# Reshaping a minibinder against a GNAT family N-acetyltransferase

A helical tyrosine, next to a proline, marks the binding site on this target, a GNAT family N-acetyltransferase. The binder is an 86-residue miniprotein. All structures and binding outcomes here are computed predictions, with nothing measured in the laboratory.

Target sequence: MSEIKPVSLLERRRFALEDDGMIIGAAHFRDFEGATGIERIFFHTTVDEEYGGQGLASTMVKFALENTIASGAKIVAVCPYVKNYVAKHREYDQHLVQPTKAHLDILPRD

Starting binder: GYYLIFYDADRFQRLYNRFLRASRRMSARELRRFIERAIAEFLRRNGVRVRVRARRLSRYGLWYVYIYDERGRKIDGMYLLTNYYQ

Modelled complex:
């Protein structure tokens, strides 16, 4: 019986969905060193198409945000999926930092 | 902004995958038109008529997307990164 679960891949700067050892989705991040601590920028969220429609992206994003908060970091919601998620789940409001040019400047260039 | 995401975030995720694939084969101008048309169509299928404009913020595929109602008022916006394949 296969079980799809979220996992932390922090050395690869992502949280991911794992199906029987296979990565089938990820929430990618970059950490920005702000004046008061780490601000984690979620800029890219994917789930493989064959796994779509099962609520897996929201499961992964919930896991990602809870782990981010537990680590003491703030959330910068750049990608549309995470932006929508925190707009609907207002319990994260006190952990949000709005995207700035400085945040956008450290995102991948290729 | 609530219109795009409020209705069907998981279906939007599939659209985002299409943008990633298209970015491998389209020019920036072609991709801009595709993003604009596809997001407008996505929202139309969810019962919302909008005008969509995409602005490329970097040559590496960062975009800002403006969403306007039929009266020309901006009602939503989003960042997209299209040329990131990992």
């Amino acid at each position: 019986m296969s079980e799809i679960k979220p996992v932390s891949l922090l050395e690869r700067r992502r949280f991911a969905l794992e199906d029987d050892g296979m990565i089938i989705g990820a929430a990618h991040f970059r950490d920005f060193e702000g004046a008061t601590g780490i601000e984690r920028i979620f800029f890219h969220t994917t789930v493989d198409e064959e796994y779509g429609g099962q609520g897996l992206a929201s499961t992964m994003v919930k896991f990602a945000l809870e782990n981010t908060i537990a680590s003491g970091a703030k959330i910068v919601a750049v990608c549309p999926y995470v932006k929508n998620y925190v707009a609907k789940h207002r319990e994260y409001d006190q952990h949000l930092v709005q995207p700035t040019k400085a945040h956008l400047d450290i995102l991948p260039r290729d | 902004g609530y219109y795009l995401i409020f209705y069907d975030a998981d279906r939007f995720q599939r659209l985002y995958n299409r943008f990633l694939r298209a970015s491998r084969r389209m020019s920036a101008r072609e991709l801009r038109r595709f993003i604009e048309r596809a997001i407008a169509e996505f929202l139309r299928r969810n019962g919302v008529r909008v005008r969509v404009r995409a602005r490329r913020l970097s040559r590496y595929g960062l975009w800002y997307v403006y969403i306007y109602d039929e009266r020309g008022r901006k009602i939503d916006g989003m960042y997209l990164l299209t040329n990131y394949y990992q």

Initially, the binder's first helix lies across target Tyr81, Pro80 and His44, while its third strand meets target Phe43, Val78, Pro80, Lys83 and Leu104. All mutations are in the binder.

## Pro5 and Gln17

Computed against the starting design, proline in place of Ile5 with glutamine in place of Asn17 is positive for binding. Loop position 5 loses steady contact with target Asn84. In the first helix, residue 17 leaves target Glu49 to lie against Thr46 and hydrogen-bond to the Val47 backbone. Glutamine's extra reach plausibly helps, though neither mutation is tested alone. Both are carried forward.

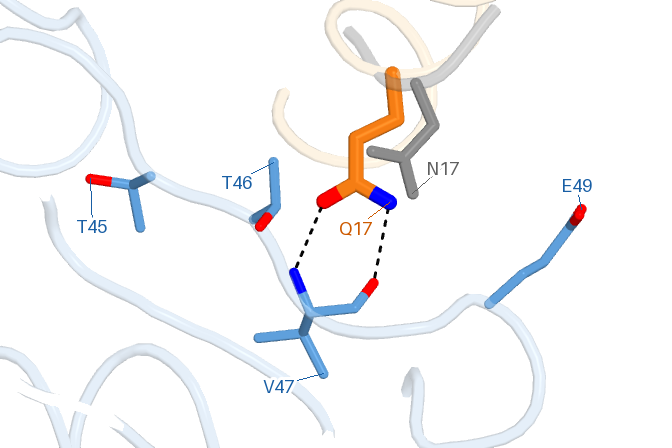
Glutamine (orange) in place of Asn17 (gray), with target Thr45, Thr46, Val47 and Glu49 in blue. Here and below, any dashes link polar atoms that lie close in one sampled model; a bond that most other predictions lack is treated as absent in the text.

## Glu4, Asp28 and Pro60

With glutamate in place of Leu4, aspartate in place of Ala28 and proline in place of Tyr60, predicted affinity improves over the best design so far. Positions 4 and 28 make no lasting target contact before or after. Tyr60 rests on target Pro108, Arg109 and Asp110, whereas proline only grazes Arg109. However, binder Arg59 gains hydrogen bonds to the target backbone at Leu107 and Pro108, and binder Asp10 settles against target Tyr81. Proline may stiffen its loop in a useful shape. All three mutations stay.

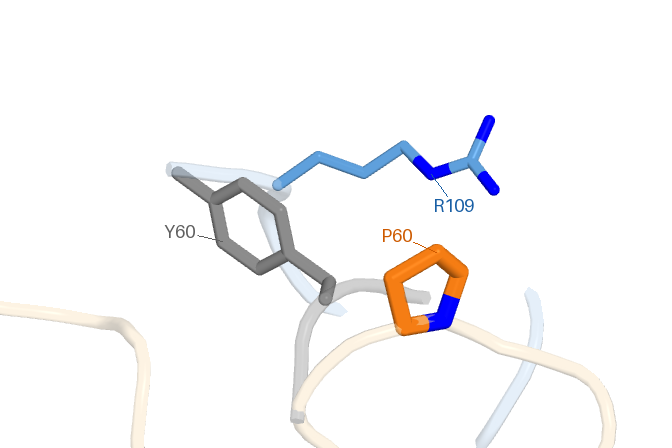
Proline in place of Tyr60 near target Arg109, with the old binder laid onto the new pose.

## Met13 and Val20

The predicted effect of methionine in place of Gln13 and valine in place of Leu20, judged against the best design so far, is an improvement. Helix position 13 gives up a hydrogen bond to the target's Thr45 backbone but nestles among Thr45, Thr46, Val47, Ala57 and Tyr81. A flexible, nonpolar chain seems suited to these methyl groups and aromatic ring. Val20 retains little of leucine's contact with target His44. Both mutations are kept.

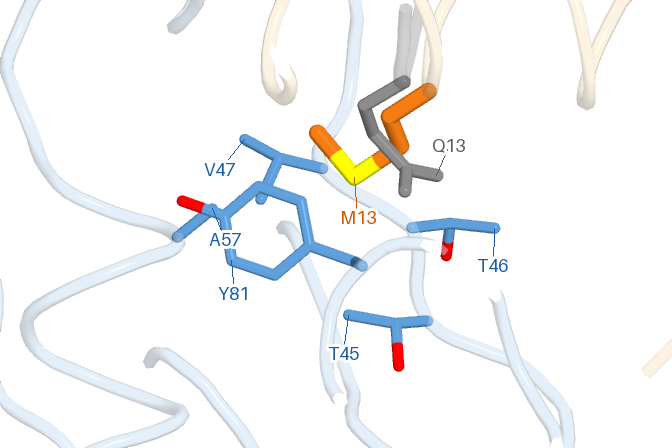
Methionine in place of Gln13 among target Thr45, Thr46, Val47, Ala57 and Tyr81.

## Phe3, Tyr9 and Phe86

In modelled binding, phenylalanine in place of Tyr3, tyrosine in place of Ala9 and phenylalanine in place of Gln86 are a large step backward from the best design so far. Loop positions 3 and 86 lose, respectively, contact with target Ala87 and a hydrogen bond to target Arg14. Tyr9 reaches target Thr45 and Ala57, but the binder shifts and its Asp10 no longer hydrogen-bonds to target Tyr81. The ring may be too bulky for alanine's spot in the helix.

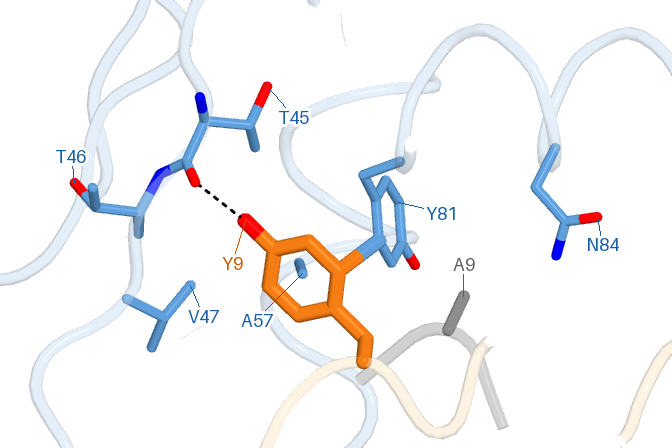
Tyrosine in place of Ala9, with target Thr45, Ala57, Tyr81 and Asn84.

## Gln1 and Trp9

Given glutamine in place of Gly1 and tryptophan in place of Ala9, affinity is expected to fall far below the best design so far. Position 1 loses only a faint contact with target Arg90. Trp9 keeps target Tyr81 but loses Asn84, and binder Asp10 again forfeits its hydrogen bond. Two mutants now suggest limited room at position 9.

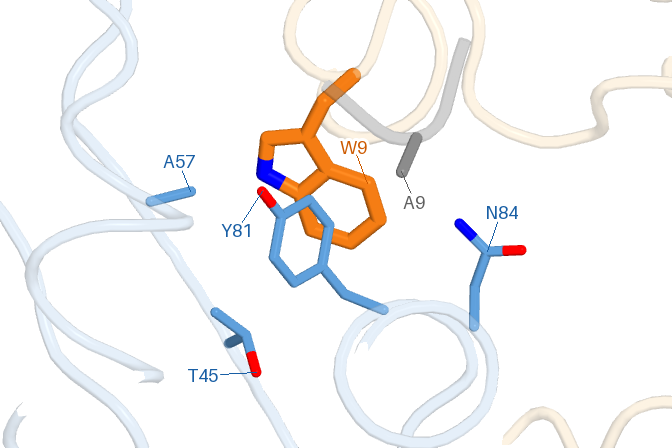
Tryptophan in place of Ala9, with target Thr45, Ala57, Tyr81 and Asn84.

## Tyr62 and Phe86

Computed against the best design so far, tyrosine in place of Leu62 with phenylalanine in place of Gln86 is strongly negative for binding. Position 62, on the second strand, trades target Leu104 for Leu107 and a hydrogen bond to the Pro108 backbone. Phe86 abandons target Arg14 for His28, Phe43 and His44. It may crowd binder Tyr84, which uses that surface and loses its hydrogen bond to target His28.

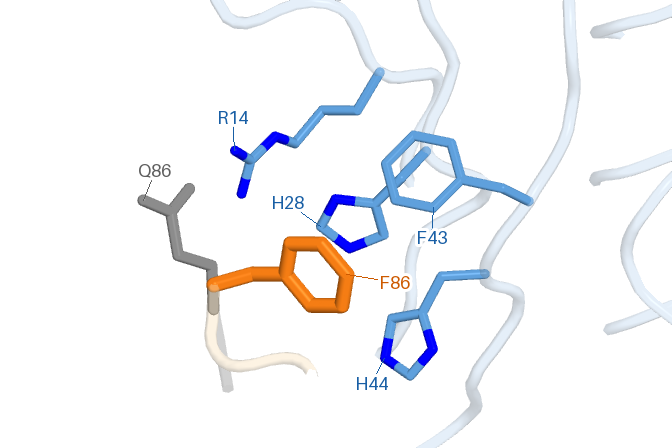
Phenylalanine in place of Gln86, with target Arg14, His28, Phe43 and His44.

## His83 and Phe84

With histidine in place of Asn83 and phenylalanine in place of Tyr84, predicted affinity is diminished versus the best design so far. In the binder's tail, His83 gains a hydrogen bond to target Asp110. Phe84 still covers target Phe43, His44 and Pro108, but has no hydroxyl to bond with His28, a loss that may outweigh the gain.

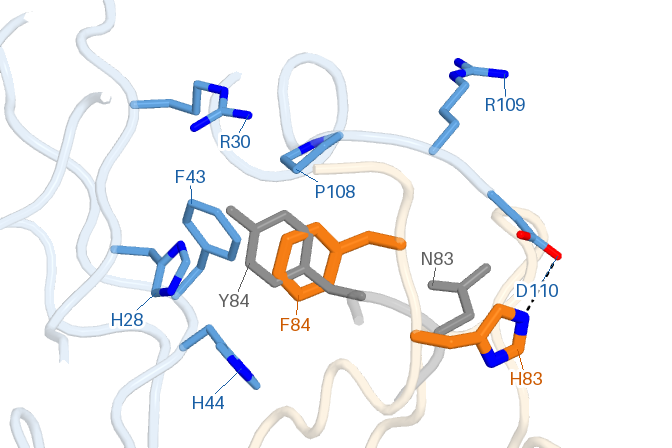
Histidine in place of Asn83 and phenylalanine in place of Tyr84, with target His28, Phe43, His44 and Asp110.

## Phe13 and Phe81

The effect of phenylalanine in place of both Met13 and Leu81 is a large reduction in predicted binding from the best design so far. Phe13 keeps methionine's partners except target Thr46, and Phe81, on the third strand, adds target Pro108 to Phe43. Meanwhile, binder Gln17 loses target Thr46, and binder Arg59 its bond to target Pro108. The rigid rings may displace their neighbours.

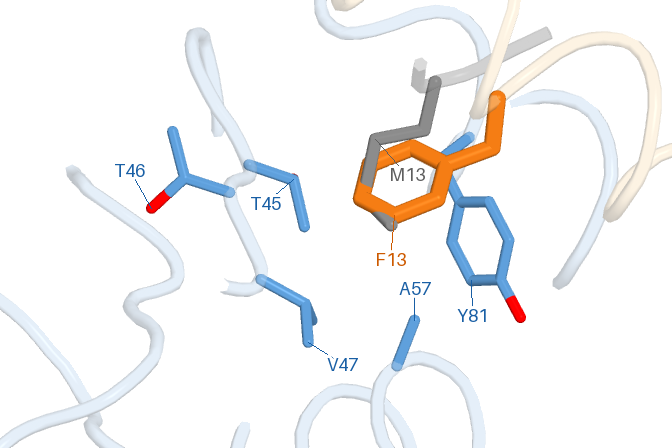
Phenylalanine in place of Met13, with target Thr45, Thr46, Val47, Ala57 and Tyr81.

## Leu17 and Glu59

For predicted binding, leucine in place of Gln17 with glutamate in place of Arg59 is a major setback from the best design so far. The binder cannot be placed reliably, so no new contacts explain this. Both original side chains hydrogen-bond to the target backbone, and neither replacement would normally donate such a bond.

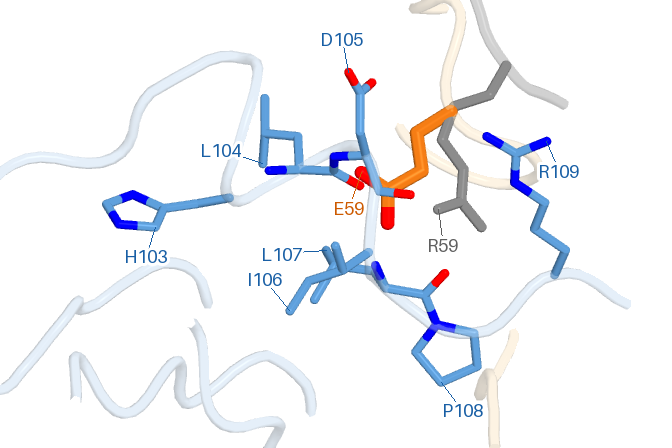
Glutamate in place of Arg59, laid onto the earlier pose beside target Leu104, Leu107, Pro108 and Arg109.

## Leu5, Trp10 and Val62

With leucine in place of Pro5, tryptophan in place of Asp10 and valine in place of Leu62, affinity is expected to drop sharply. Pro5 touches target Asn84 in the best design so far, but leucine does not. Trp10 exchanges the hydrogen bond to target Tyr81 for contact with Val47, Gly52 and Gly53, and the shorter Val62 misses target Leu104. Binder Tyr16 and Gln17 also lose hydrogen bonds, suggesting the helix sits less well.

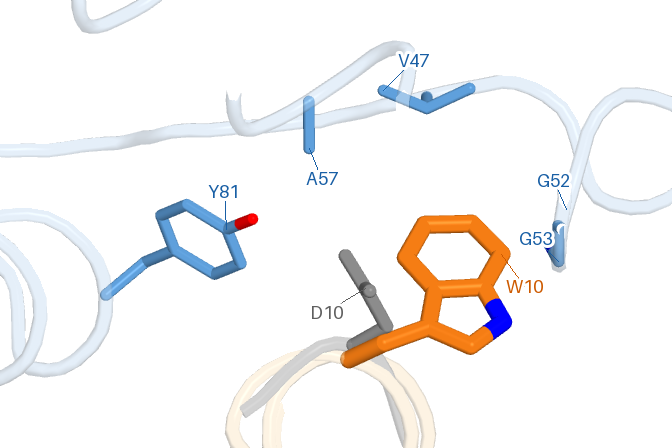
Tryptophan in place of Asp10, with target Val47, Gly52, Gly53 and Tyr81.

## Tyr12 and Leu17

Computed against the best design so far, tyrosine in place of Phe12 with leucine in place of Gln17 is negative for binding. Either ring at helix position 12 meets target Pro80. Leu17 keeps target Thr46 but cannot hydrogen-bond to the Val47 backbone, which seems the likelier cost.

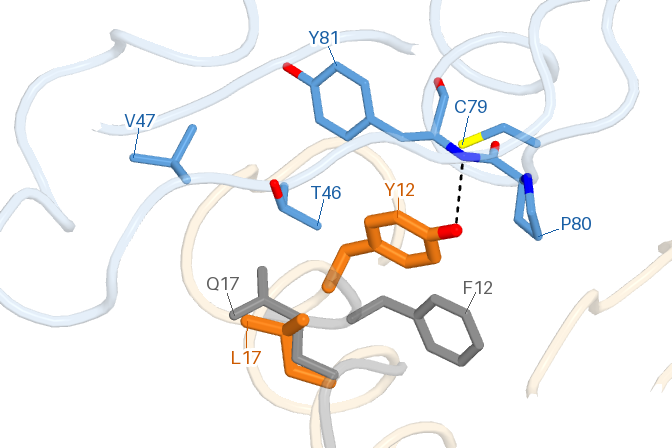
Tyrosine in place of Phe12 and leucine in place of Gln17, with target Thr46, Val47 and Pro80.

## His3 and Ile13

With histidine in place of Tyr3 and isoleucine in place of Met13, predicted affinity is roughly retained from the best design so far. His3 only brushes target Ala87, and Ile13 keeps just target Thr46 and Tyr81. The contacts do not explain why so little changes, though isoleucine preserves a nonpolar side chain of similar size. The pair is not adopted.

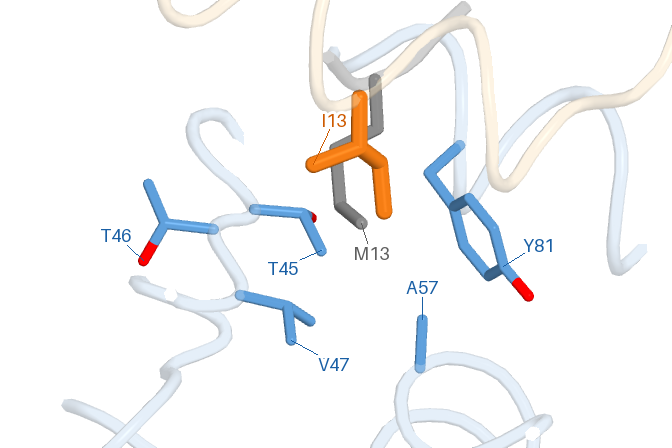
Isoleucine in place of Met13, with target Thr45, Thr46, Val47, Ala57 and Tyr81.

## Trp62 and Gln80

Judged against the best design so far, tryptophan in place of Leu62 with glutamine in place of Leu80 greatly reduces predicted binding. The original strand leucines touch target Leu104 and Pro80, respectively. Added bulk or polarity could spoil these nonpolar contacts, but the mutant's placement is too uncertain to tell.

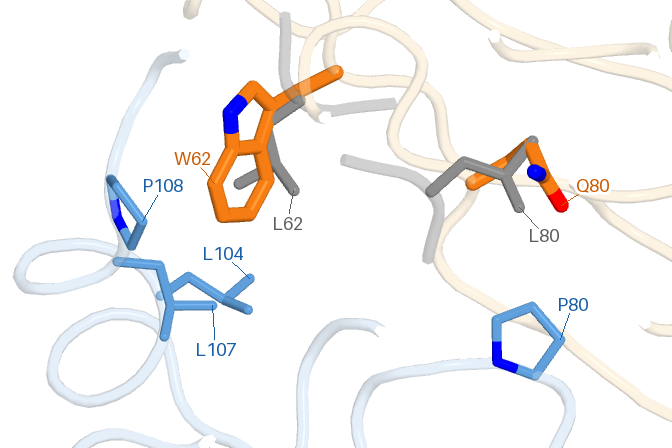
Tryptophan in place of Leu62 and glutamine in place of Leu80, with target Pro80, Leu104, Leu107 and Pro108.

## Phe5 and Asn13

In modelled binding, phenylalanine in place of Pro5 with asparagine in place of Met13 is a long step back from the best design so far. No dependable complex emerges. Short, polar asparagine may suit the hollow by target Val47 and Ala57 poorly, and removing proline may loosen the binder's opening loop.

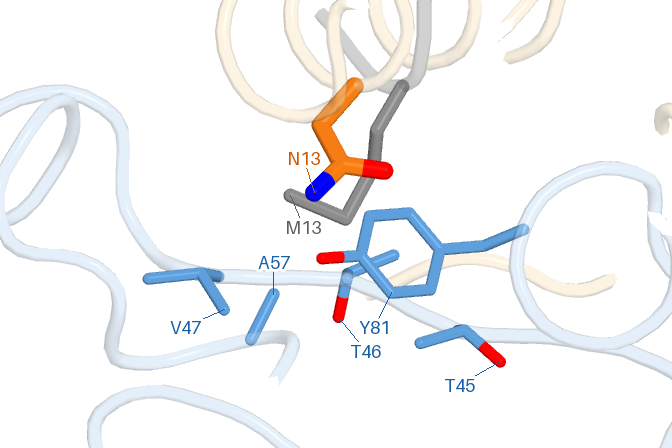
Asparagine in place of Met13, laid onto the earlier pose beside target Val47, Ala57 and Tyr81.

## Tyr14 and Glu17

Given tyrosine in place of Arg14 and glutamate in place of Gln17, affinity is expected to stay about level with the best design so far. Glu17 hydrogen-bonds to target His44, while binder Tyr16 stops doing so. Where arginine only skims the target, Tyr14 leans on target Glu49 and takes over the Val47 backbone bond from position 17. These exchanges may cancel out, and neither mutation is kept.

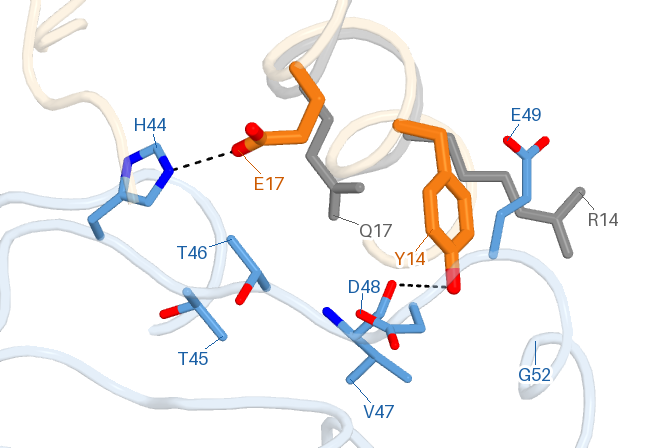
Tyrosine in place of Arg14 and glutamate in place of Gln17, with target His44, Val47 and Glu49.

## Tyr76 and His81

Computed against the best design so far, tyrosine in place of Asp76 with histidine in place of Leu81 is strongly negative for binding. The mutant's position on the target is unresolved. Plausibly, the third strand suffers from losing its salt bridge to target Lys83 and offering a polar ring to target Phe43.

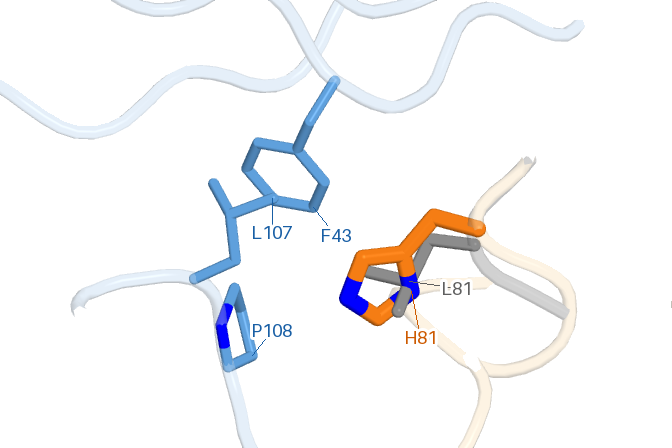
Histidine in place of Leu81, laid onto the earlier pose beside target Phe43, Leu107 and Pro108.

## Leu16 and Val84

With leucine in place of Tyr16 and valine in place of Tyr84, predicted affinity declines from the best design so far. Leu16 moves from target His44 to Pro80 and Tyr81, while Val84 keeps only target His44, losing His28, Phe43 and Pro108. Both tyrosine hydrogen bonds to the target's histidines disappear, which probably contributes.

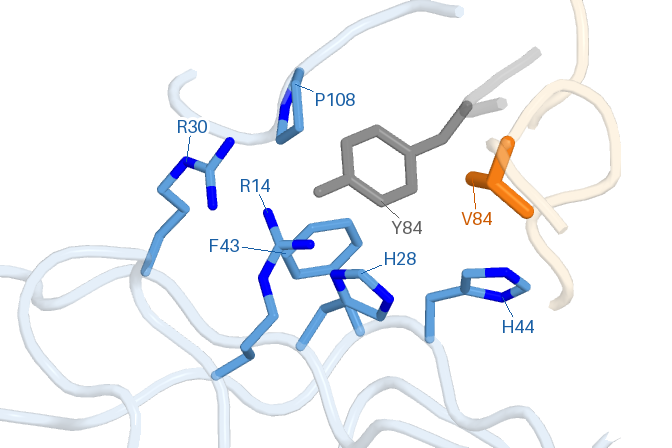
Valine in place of Tyr84, with target His28, Phe43, His44 and Pro108.

## What this target wants

The best design overall carries Glu4, Pro5, Met13, Gln17, Val20, Asp28 and Pro60. It is predicted to bind far better than the start, with a confidently modelled interface.

Final binder: GYYEPFYDADRFMRLYQRFVRASRRMSDRELRRFIERAIAEFLRRNGVRVRVRARRLSRPGLWYVYIYDERGRKIDGMYLLTNYYQ

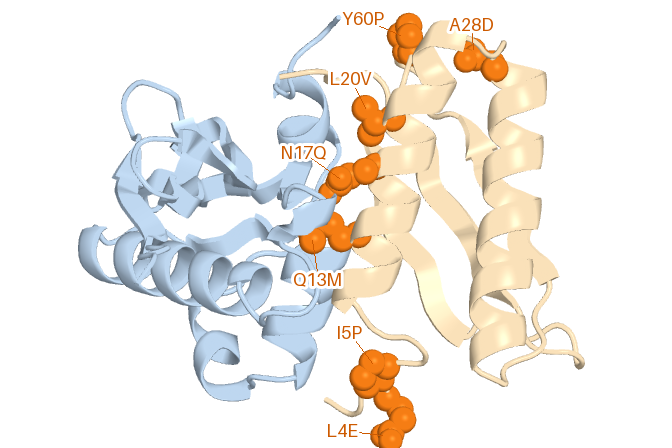
The final complex, with the target pale blue, the binder pale orange and side chains that differ from the start as orange spheres.

Because mutations come in groups, individual preferences are inferences. Along the binder's first helix, the predictions favor small Ala9 and hydrogen-bonding Asp10 beside target Tyr81, a medium-sized nonpolar residue at 13, and side chains that hydrogen-bond to target His44 and the Val47 backbone, as binder Tyr16 and Gln17 do.

Elsewhere, they favor binder Arg59 bonding to the backbone of the target's tail, and leucines at 62, 80 and 81 against target Leu104, Pro80 and Phe43, respectively. Binder Asp76 pairs with target Lys83, and binder Tyr84 offers both ring and hydroxyl to target His28. The predictions disfavor mutants that put aromatic bulk at binder positions 9, 10, 13, 62, 81 or 86, make nonpolar contacts polar, or remove these hydrogen bonds without replacing them.